Client: A loop tryptophan stands out at this site on a peptidoglycan recognition protein family domain-containing protein from Streptosporangiaceae.

The target is: MSMLSRRDWGARPPKDAYTTLNRTKGVKIHYTGDHVDPALAREHAKCVATVKAIQDHHMDGNGWIDIGYSLVVCPHRTIFQGRGAGHLPAANGAGLNSDHYAILGLVGTSGLTQPPDDLLLGILDAIDYLREHGGAGKEIKGHRDGYSTDCPGEALYTWITSGTPRPTSDDSR

My starting minibinder is: QKIKLSREEIEKMLKEILQEAIAKGYSLAEAQNADPSNPKSMLKYLRAMAKLKLSPKNKKKIEILIKYYEQQ

Predicted structure:
Amino acid sequence: MSMLSRRDWGARPPKDAYTTLNRTKGVKIHYTGDHVDPALAREHAKCVATVKAIQDHHMDGNGWIDIGYSLVVCPHRTIFQGRGAGHLPAANGAGLNSDHYAILGLVGTSGLTQPPDDLLLGILDAIDYLREHGGAGKEIKGHRDGYSTDCPGEALYTWITSGTPRPTSDDSR
Amino acid sequence: QKIKLSREEIEKMLKEILQEAIAKGYSLAEAQNADPSNPKSMLKYLRAMAKLKLSPKNKKKIEILIKYYEQQ
């Protein structure tokens, strides 16, 4: 498991204290609701810049205390700490945030739309982390399961409803 | 008067309010833009919800939650 601390990826400090969250029913998986440059799959520095931009939008555009996700996963099987385990996310929608942590996978509505195997492996690593350190239960759902939205996109949602099968490194078919 | 609510009570009320708003076809943009860890963000959301034509029981929940967040 590869995880970047907030200091490692250059996160801004939260504007105020997080709300404690000791247990959840599980996790909800998100994508970006926007274009994701396919170069993110080759250039990890672009993933770092993208996570920083998302935090800036949430804090400066939405007026949130911090990036709204618990964890963010890039195409390089690397986890970026967001609000983290034990803390209430914001990304699921008002009234839905205490039941599930929020994991963002860096794929979008255009550009990089198909999750690479390393992104899926990173999401499984993030789920394991939240189960071990954040009291997450067994539910693995998409944002659309509690909200009228296309999130997390068809590719991730199909993977979720198929039982999150672990990718194989030698799958040519 | 000070309103005391557990996290569980707050989330239950918010979920019930949201469920009625969905059932009545109201826009969900305000719920998506609310940060439950920021009282000012929550007040903006709850005051928008107070303008909707919701049931008396959910209107009372909104009033209770507004008082709660005003004390934070």

Consultant: Every structure and outcome here is computed, and none has experimental confirmation.

Client: Binder Lys15 touches target Leu96 and pairs with Asp99; binder Asp35 meets target Trp64, Ile65 and Ala90 and pairs with Arg83. Would K15N with D35A bind better or worse?

Consultant: Far worse, by prediction. No reliable pose emerges. Losing both salt bridges is a plausible cause.

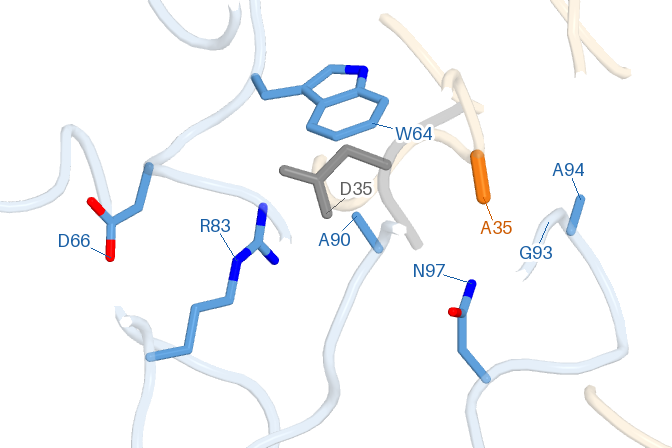
D35A overlaid on the earlier pose near target Trp64 and Arg83, with the old side chain gray, the new orange and the target blue. Each close-up shows one of several predicted models, with close polar atoms joined by dashes; the description keeps to bonds found in a majority of the models.

Client: Binder Glu11 hydrogen-bonds to target Ser98, and binder Tyr45 rests on target Ala94. What would E11W with Y45H do to binding?

Consultant: Probably weaken it greatly. The binder's placement becomes uncertain; tryptophan likely cannot replace glutamate's hydrogen bonds.

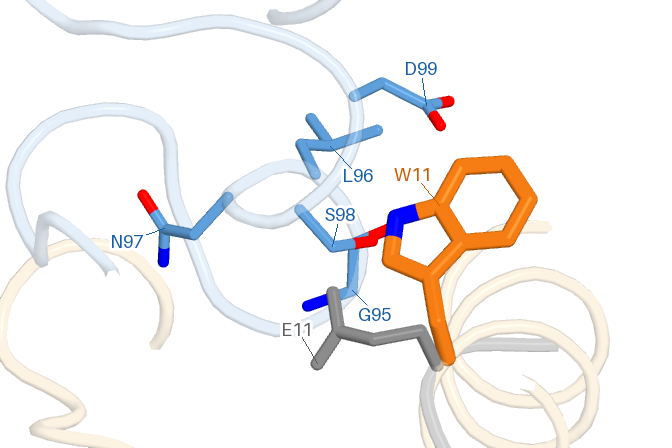
E11W overlaid on the earlier pose near target Gly95 and Ser98.

Client: Binder Ala34 grazes target Trp64, Ala90 and Ala94; binder Ser37 hydrogen-bonds to target Thr19 and touches Ile65. Would A34M with S37F make the complex more or less stable?

Consultant: Much less stable, as modelled, with no dependable pose. Phenylalanine may be too bulky and nonpolar beside target Thr19.

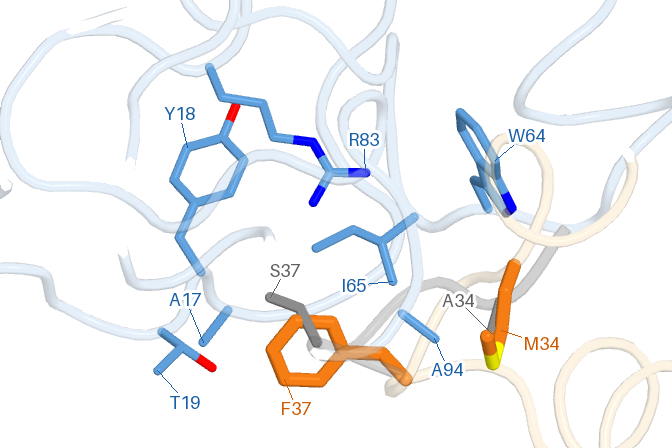
S37F and A34M near target Thr19, Trp64 and Ile65.

Client: What's the verdict on K15H with A31F? Binder Lys15 pairs with target Asp99, and binder Ala31 shares a backbone hydrogen bond with target Ala94.

Consultant: Very unfavourable for predicted binding. His15 only brushes target Gly95 and Leu96, and Phe31 finds no steady partner. The lost salt bridge and backbone bond may both matter.

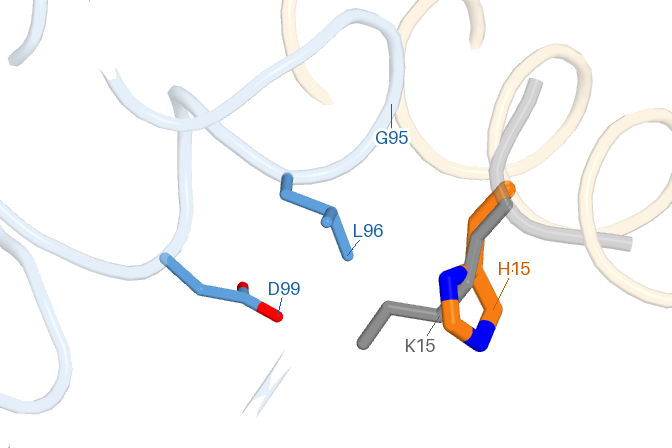
K15H near target Leu96 and Asp99.

Client: Binder Glu11 and Leu14 both lie against target Gly95. Would E11Y with L14Y loosen the grip?

Consultant: Yes, the predicted grip loosens sharply. No trustworthy pose remains; perhaps two aromatic rings crowd this target loop.

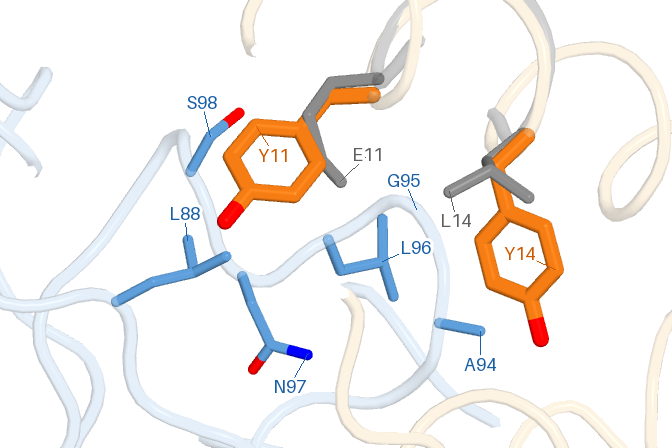
E11Y and L14Y overlaid on the earlier pose near target Gly95 and Ser98.

Client: Any penalty from K15D with Q32T? Binder Lys15 pairs with target Asp99; binder Gln32 hydrogen-bonds to target Ala91, His143 and Tyr147.

Consultant: A large predicted penalty. Both new residues merely skim the target, although binder Ser37 gains a bond to target Thr19's backbone. Aspartate may repel target Asp99, and threonine probably lacks glutamine's reach.

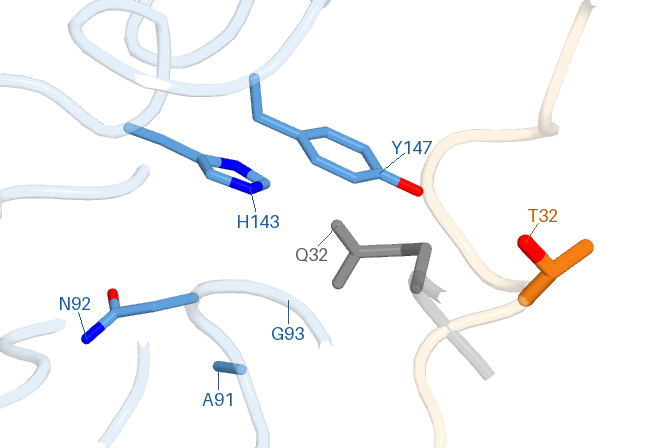
Q32T near target Ala91, His143 and Tyr147.

Client: I'm considering ordering E11N with Y45Q, at the residues touching target Ser98 and Ala94. Better or worse?

Consultant: Predicted binding drops steeply, and the pose is unresolved. Losing the carboxylate, the ring's packing, or both could explain it.

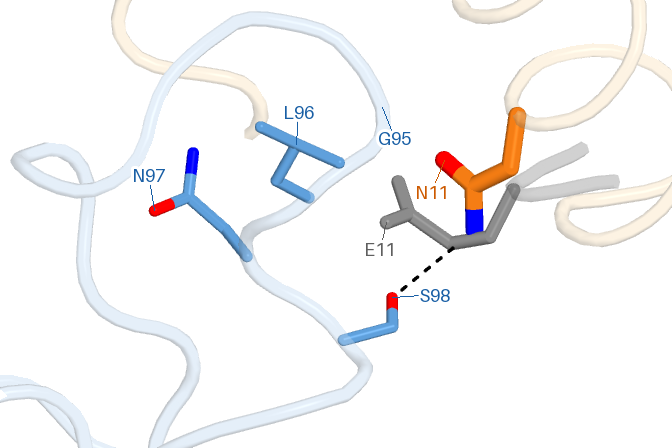
E11N near target Gly95 and Ser98.

Client: Binder Arg7 leans on target Leu88, while binder Glu11 bonds to target Ser98's side chain and backbone. What do you expect from R7I with E11D?

Consultant: Much stronger predicted binding, so this candidate becomes the current lead. Ile7 still meets target Leu88 and Asp11 keeps those bonds, though binder Leu18 leaves target Leu96. Isoleucine may suit a greasy neighbour, and the shorter acid may fit more neatly, but their contributions cannot be separated.

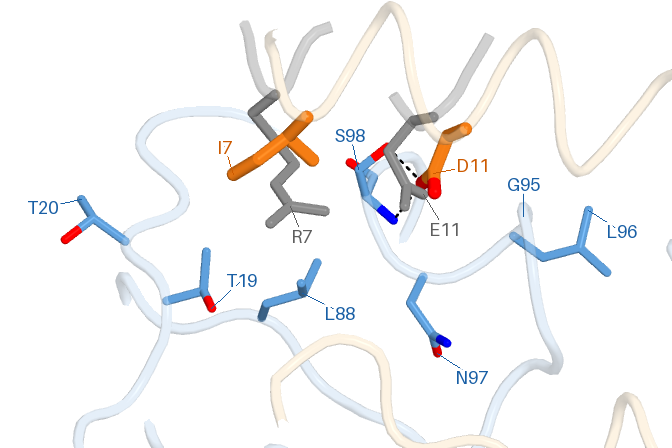
E11D and R7I near target Leu88 and Ser98.

Client: In the current lead, Asp11 bonds to target Ser98, and Leu28 lies against target Tyr147 with a backbone hydrogen bond. Is the complex more or less stable with D11Y and L28I?

Consultant: Far less stable, by prediction, with no settled placement. Tyrosine removes the acid, and isoleucine's branching near the backbone may disturb the fit.

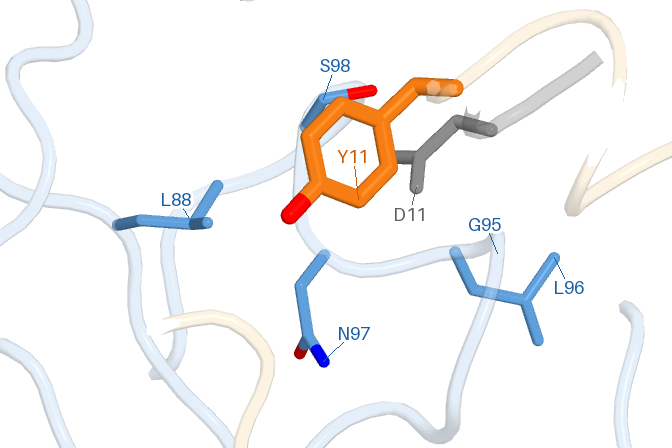
D11Y near target Gly95 and Ser98.

Client: Your verdict on K15N with A31F? Binder Lys15 still pairs with target Asp99; binder Ala31 bonds to target Ala94 and touches Tyr147.

Consultant: Unfavourable, with weaker computed binding. Both new residues make only glancing contact, and binder Leu28 and Gln32 lose some hold on target Tyr147. The larger ring may displace that stretch of binder.

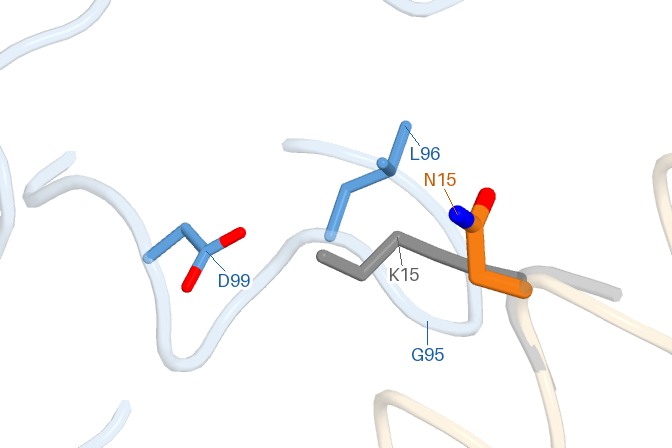
K15N near target Leu96 and Asp99.

Client: Binder Asp35 pairs with target Arg83, and binder Ser41 grazes target Trp64. Would D35W with S41Y lose grip?

Consultant: Yes, a great deal, as modelled. No clear pose survives, possibly because bulky rings arrive as the salt bridge goes.

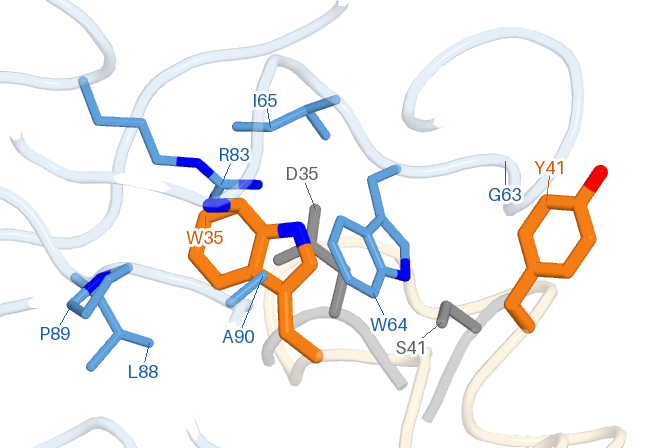
D35W and S41Y near target Trp64 and Arg83.

Client: Binder Leu18 now touches target Tyr147, and binder Ala34 hardly reaches target Ala94. Any penalty from L18F with A34M?

Consultant: None predicted, and no bonus, so the current lead stays. Both new side chains settle against target Ala94, but binder Ala31 loses its backbone bond there, so gains and losses may cancel. This also hints that S37F was the problem in the earlier A34M candidate.

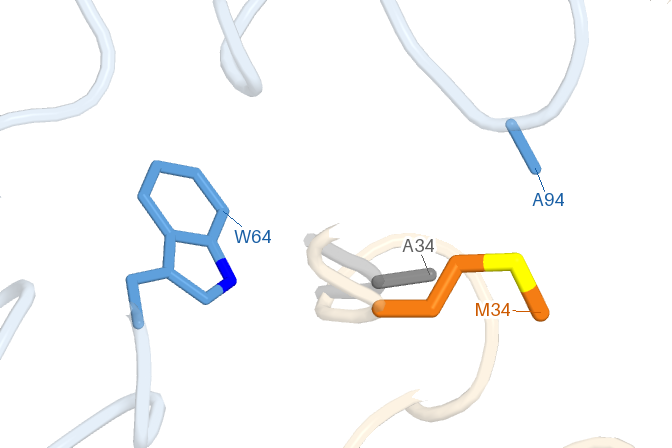
A34M near target Trp64 and Ala94.

Client: D11A with D35K replaces the acids contacting target Ser98 and Arg83. Does it bind better or worse?

Consultant: Far worse, the prediction says, with no credible pose. Alanine's side chain cannot hydrogen-bond, and lysine likely repels target Arg83.

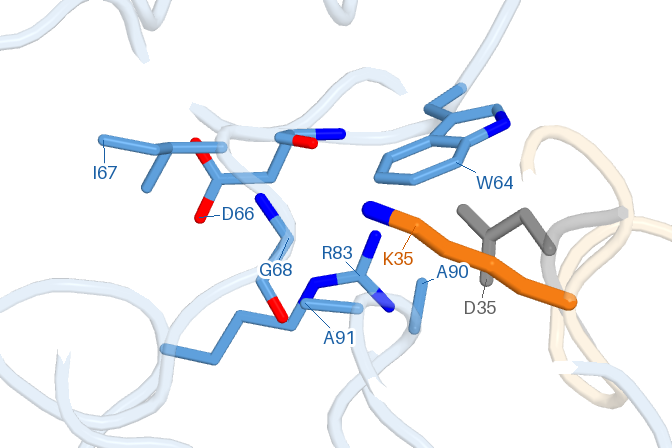
D35K overlaid on the earlier pose near target Trp64 and Arg83.

Client: Binder Asp11 bonds to target Ser98, and binder Asn33's backbone to target Trp64. What should D11S with N33Y do to binding?

Consultant: It is expected to weaken it considerably. Ser11 bonds to target Gly95 and Ser98 but misses the latter's backbone. Tyr33 keeps its backbone bond and touches target Asn62, while binder Gln32 loses target Ala91 and His143. Those losses probably outweigh the gains.

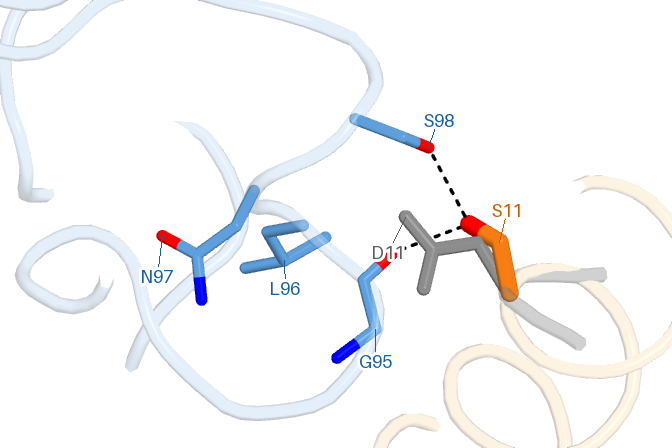
D11S near target Gly95 and Ser98.

Client: Binder Gln32 bonds to target Ala91, His143 and Tyr147; binder Pro36 nestles among target Leu88, Ala90 and Asn97. More or less stable with Q32W and P36L?

Consultant: The modelled complex is much less stable. Trp32 touches target Tyr147 without hydrogen bonds, Leu36 meets target Leu88 and Ala94, and binder Leu28 lets go of target Tyr147. Bulk seems a poor replacement for the polar network.

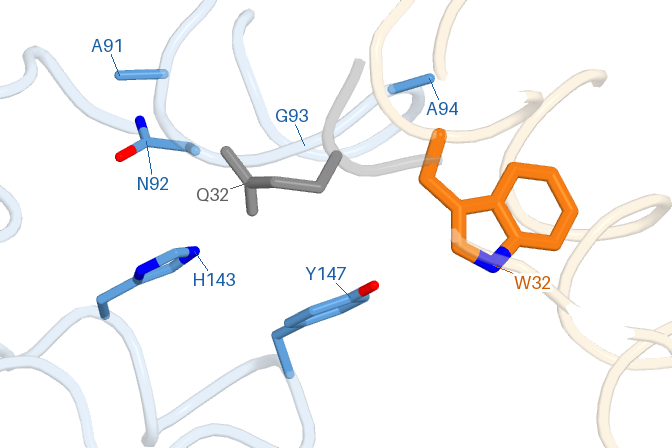
Q32W near target His143 and Tyr147.

Client: What's the verdict on L18N with S37D? Binder Leu18 touches target Tyr147, and binder Ser37 bonds to target Thr19.

Consultant: Favourable: predicted binding improves, making this the current lead. Asn18 bonds to target Ala94's backbone. Asp37 bonds to target Thr19's side chain and backbone and rests against Tyr18 and Ile65. Binder Gln32 loses target Ala91, and binder Asn38 leaves target Ile65, but the new backbone bonds plausibly more than compensate. Either substitution could be responsible.

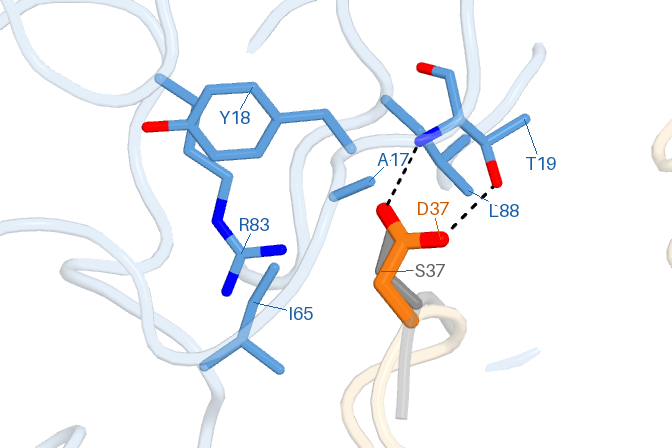
S37D near target Tyr18, Thr19 and Ile65.

Client: Binder Asp11 still bonds to target Ser98, and binder Asn33 to target Trp64. Would D11N with N33F loosen the grip?

Consultant: Yes, severely, by prediction. Phe33 keeps the backbone bond, but Asn11 misses target Ser98's backbone; binder Ile7 and Pro36 lose target Ser98 and Asn97 respectively. An amide may not accept hydrogen bonds here as a carboxylate does.

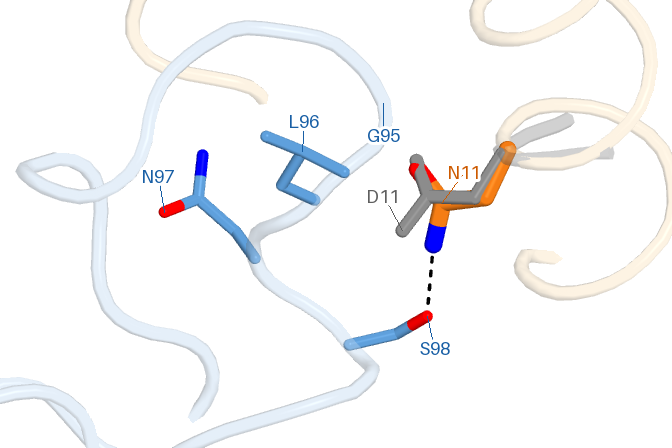
D11N near target Asn97 and Ser98.

Client: Which candidate is best overall?

Consultant: The one carrying R7I, E11D, L18N and S37D, predicted to bind far better than the start: QKIKLSIEEIDKMLKEINQEAIAKGYSLAEAQNADPDNPKSMLKYLRAMAKLKLSPKNKKKIEILIKYYEQQ

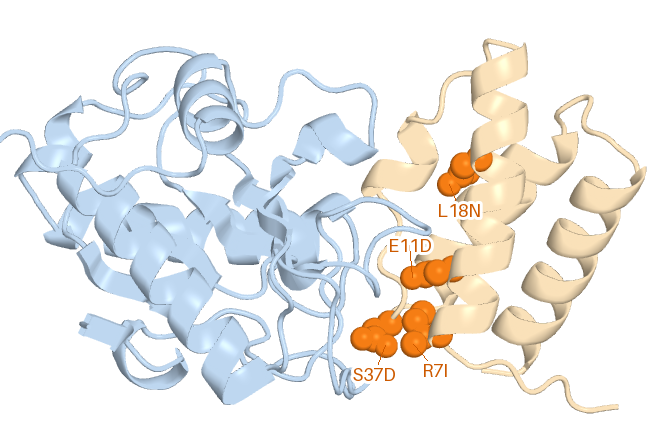
The final complex, with the target pale blue, the binder pale orange and the substituted side chains as orange spheres.

Client: What does this target want from a binder?

Consultant: The predictions favour compact polar side chains that hydrogen-bond to its loops: binder Asp11 at target Ser98, binder Asp37 at target Thr19, and binder Asn18 at target Ala94. They also favour keeping binder Asp35 and Lys15 for salt bridges to target Arg83 and Asp99, and binder Gln32 for its reach to target His143. For packing, they favour binder Ile7 and Pro36 against target Leu88, binder Leu14 against target Gly95, and binder Leu28 and a small Ala31 beside target Tyr147.

They disfavour removing the acid at binder position 11 or 35, and placing aromatic rings there or at 31, 32 or 37. Every candidate pairs two substitutions, so these single-position preferences remain inferences.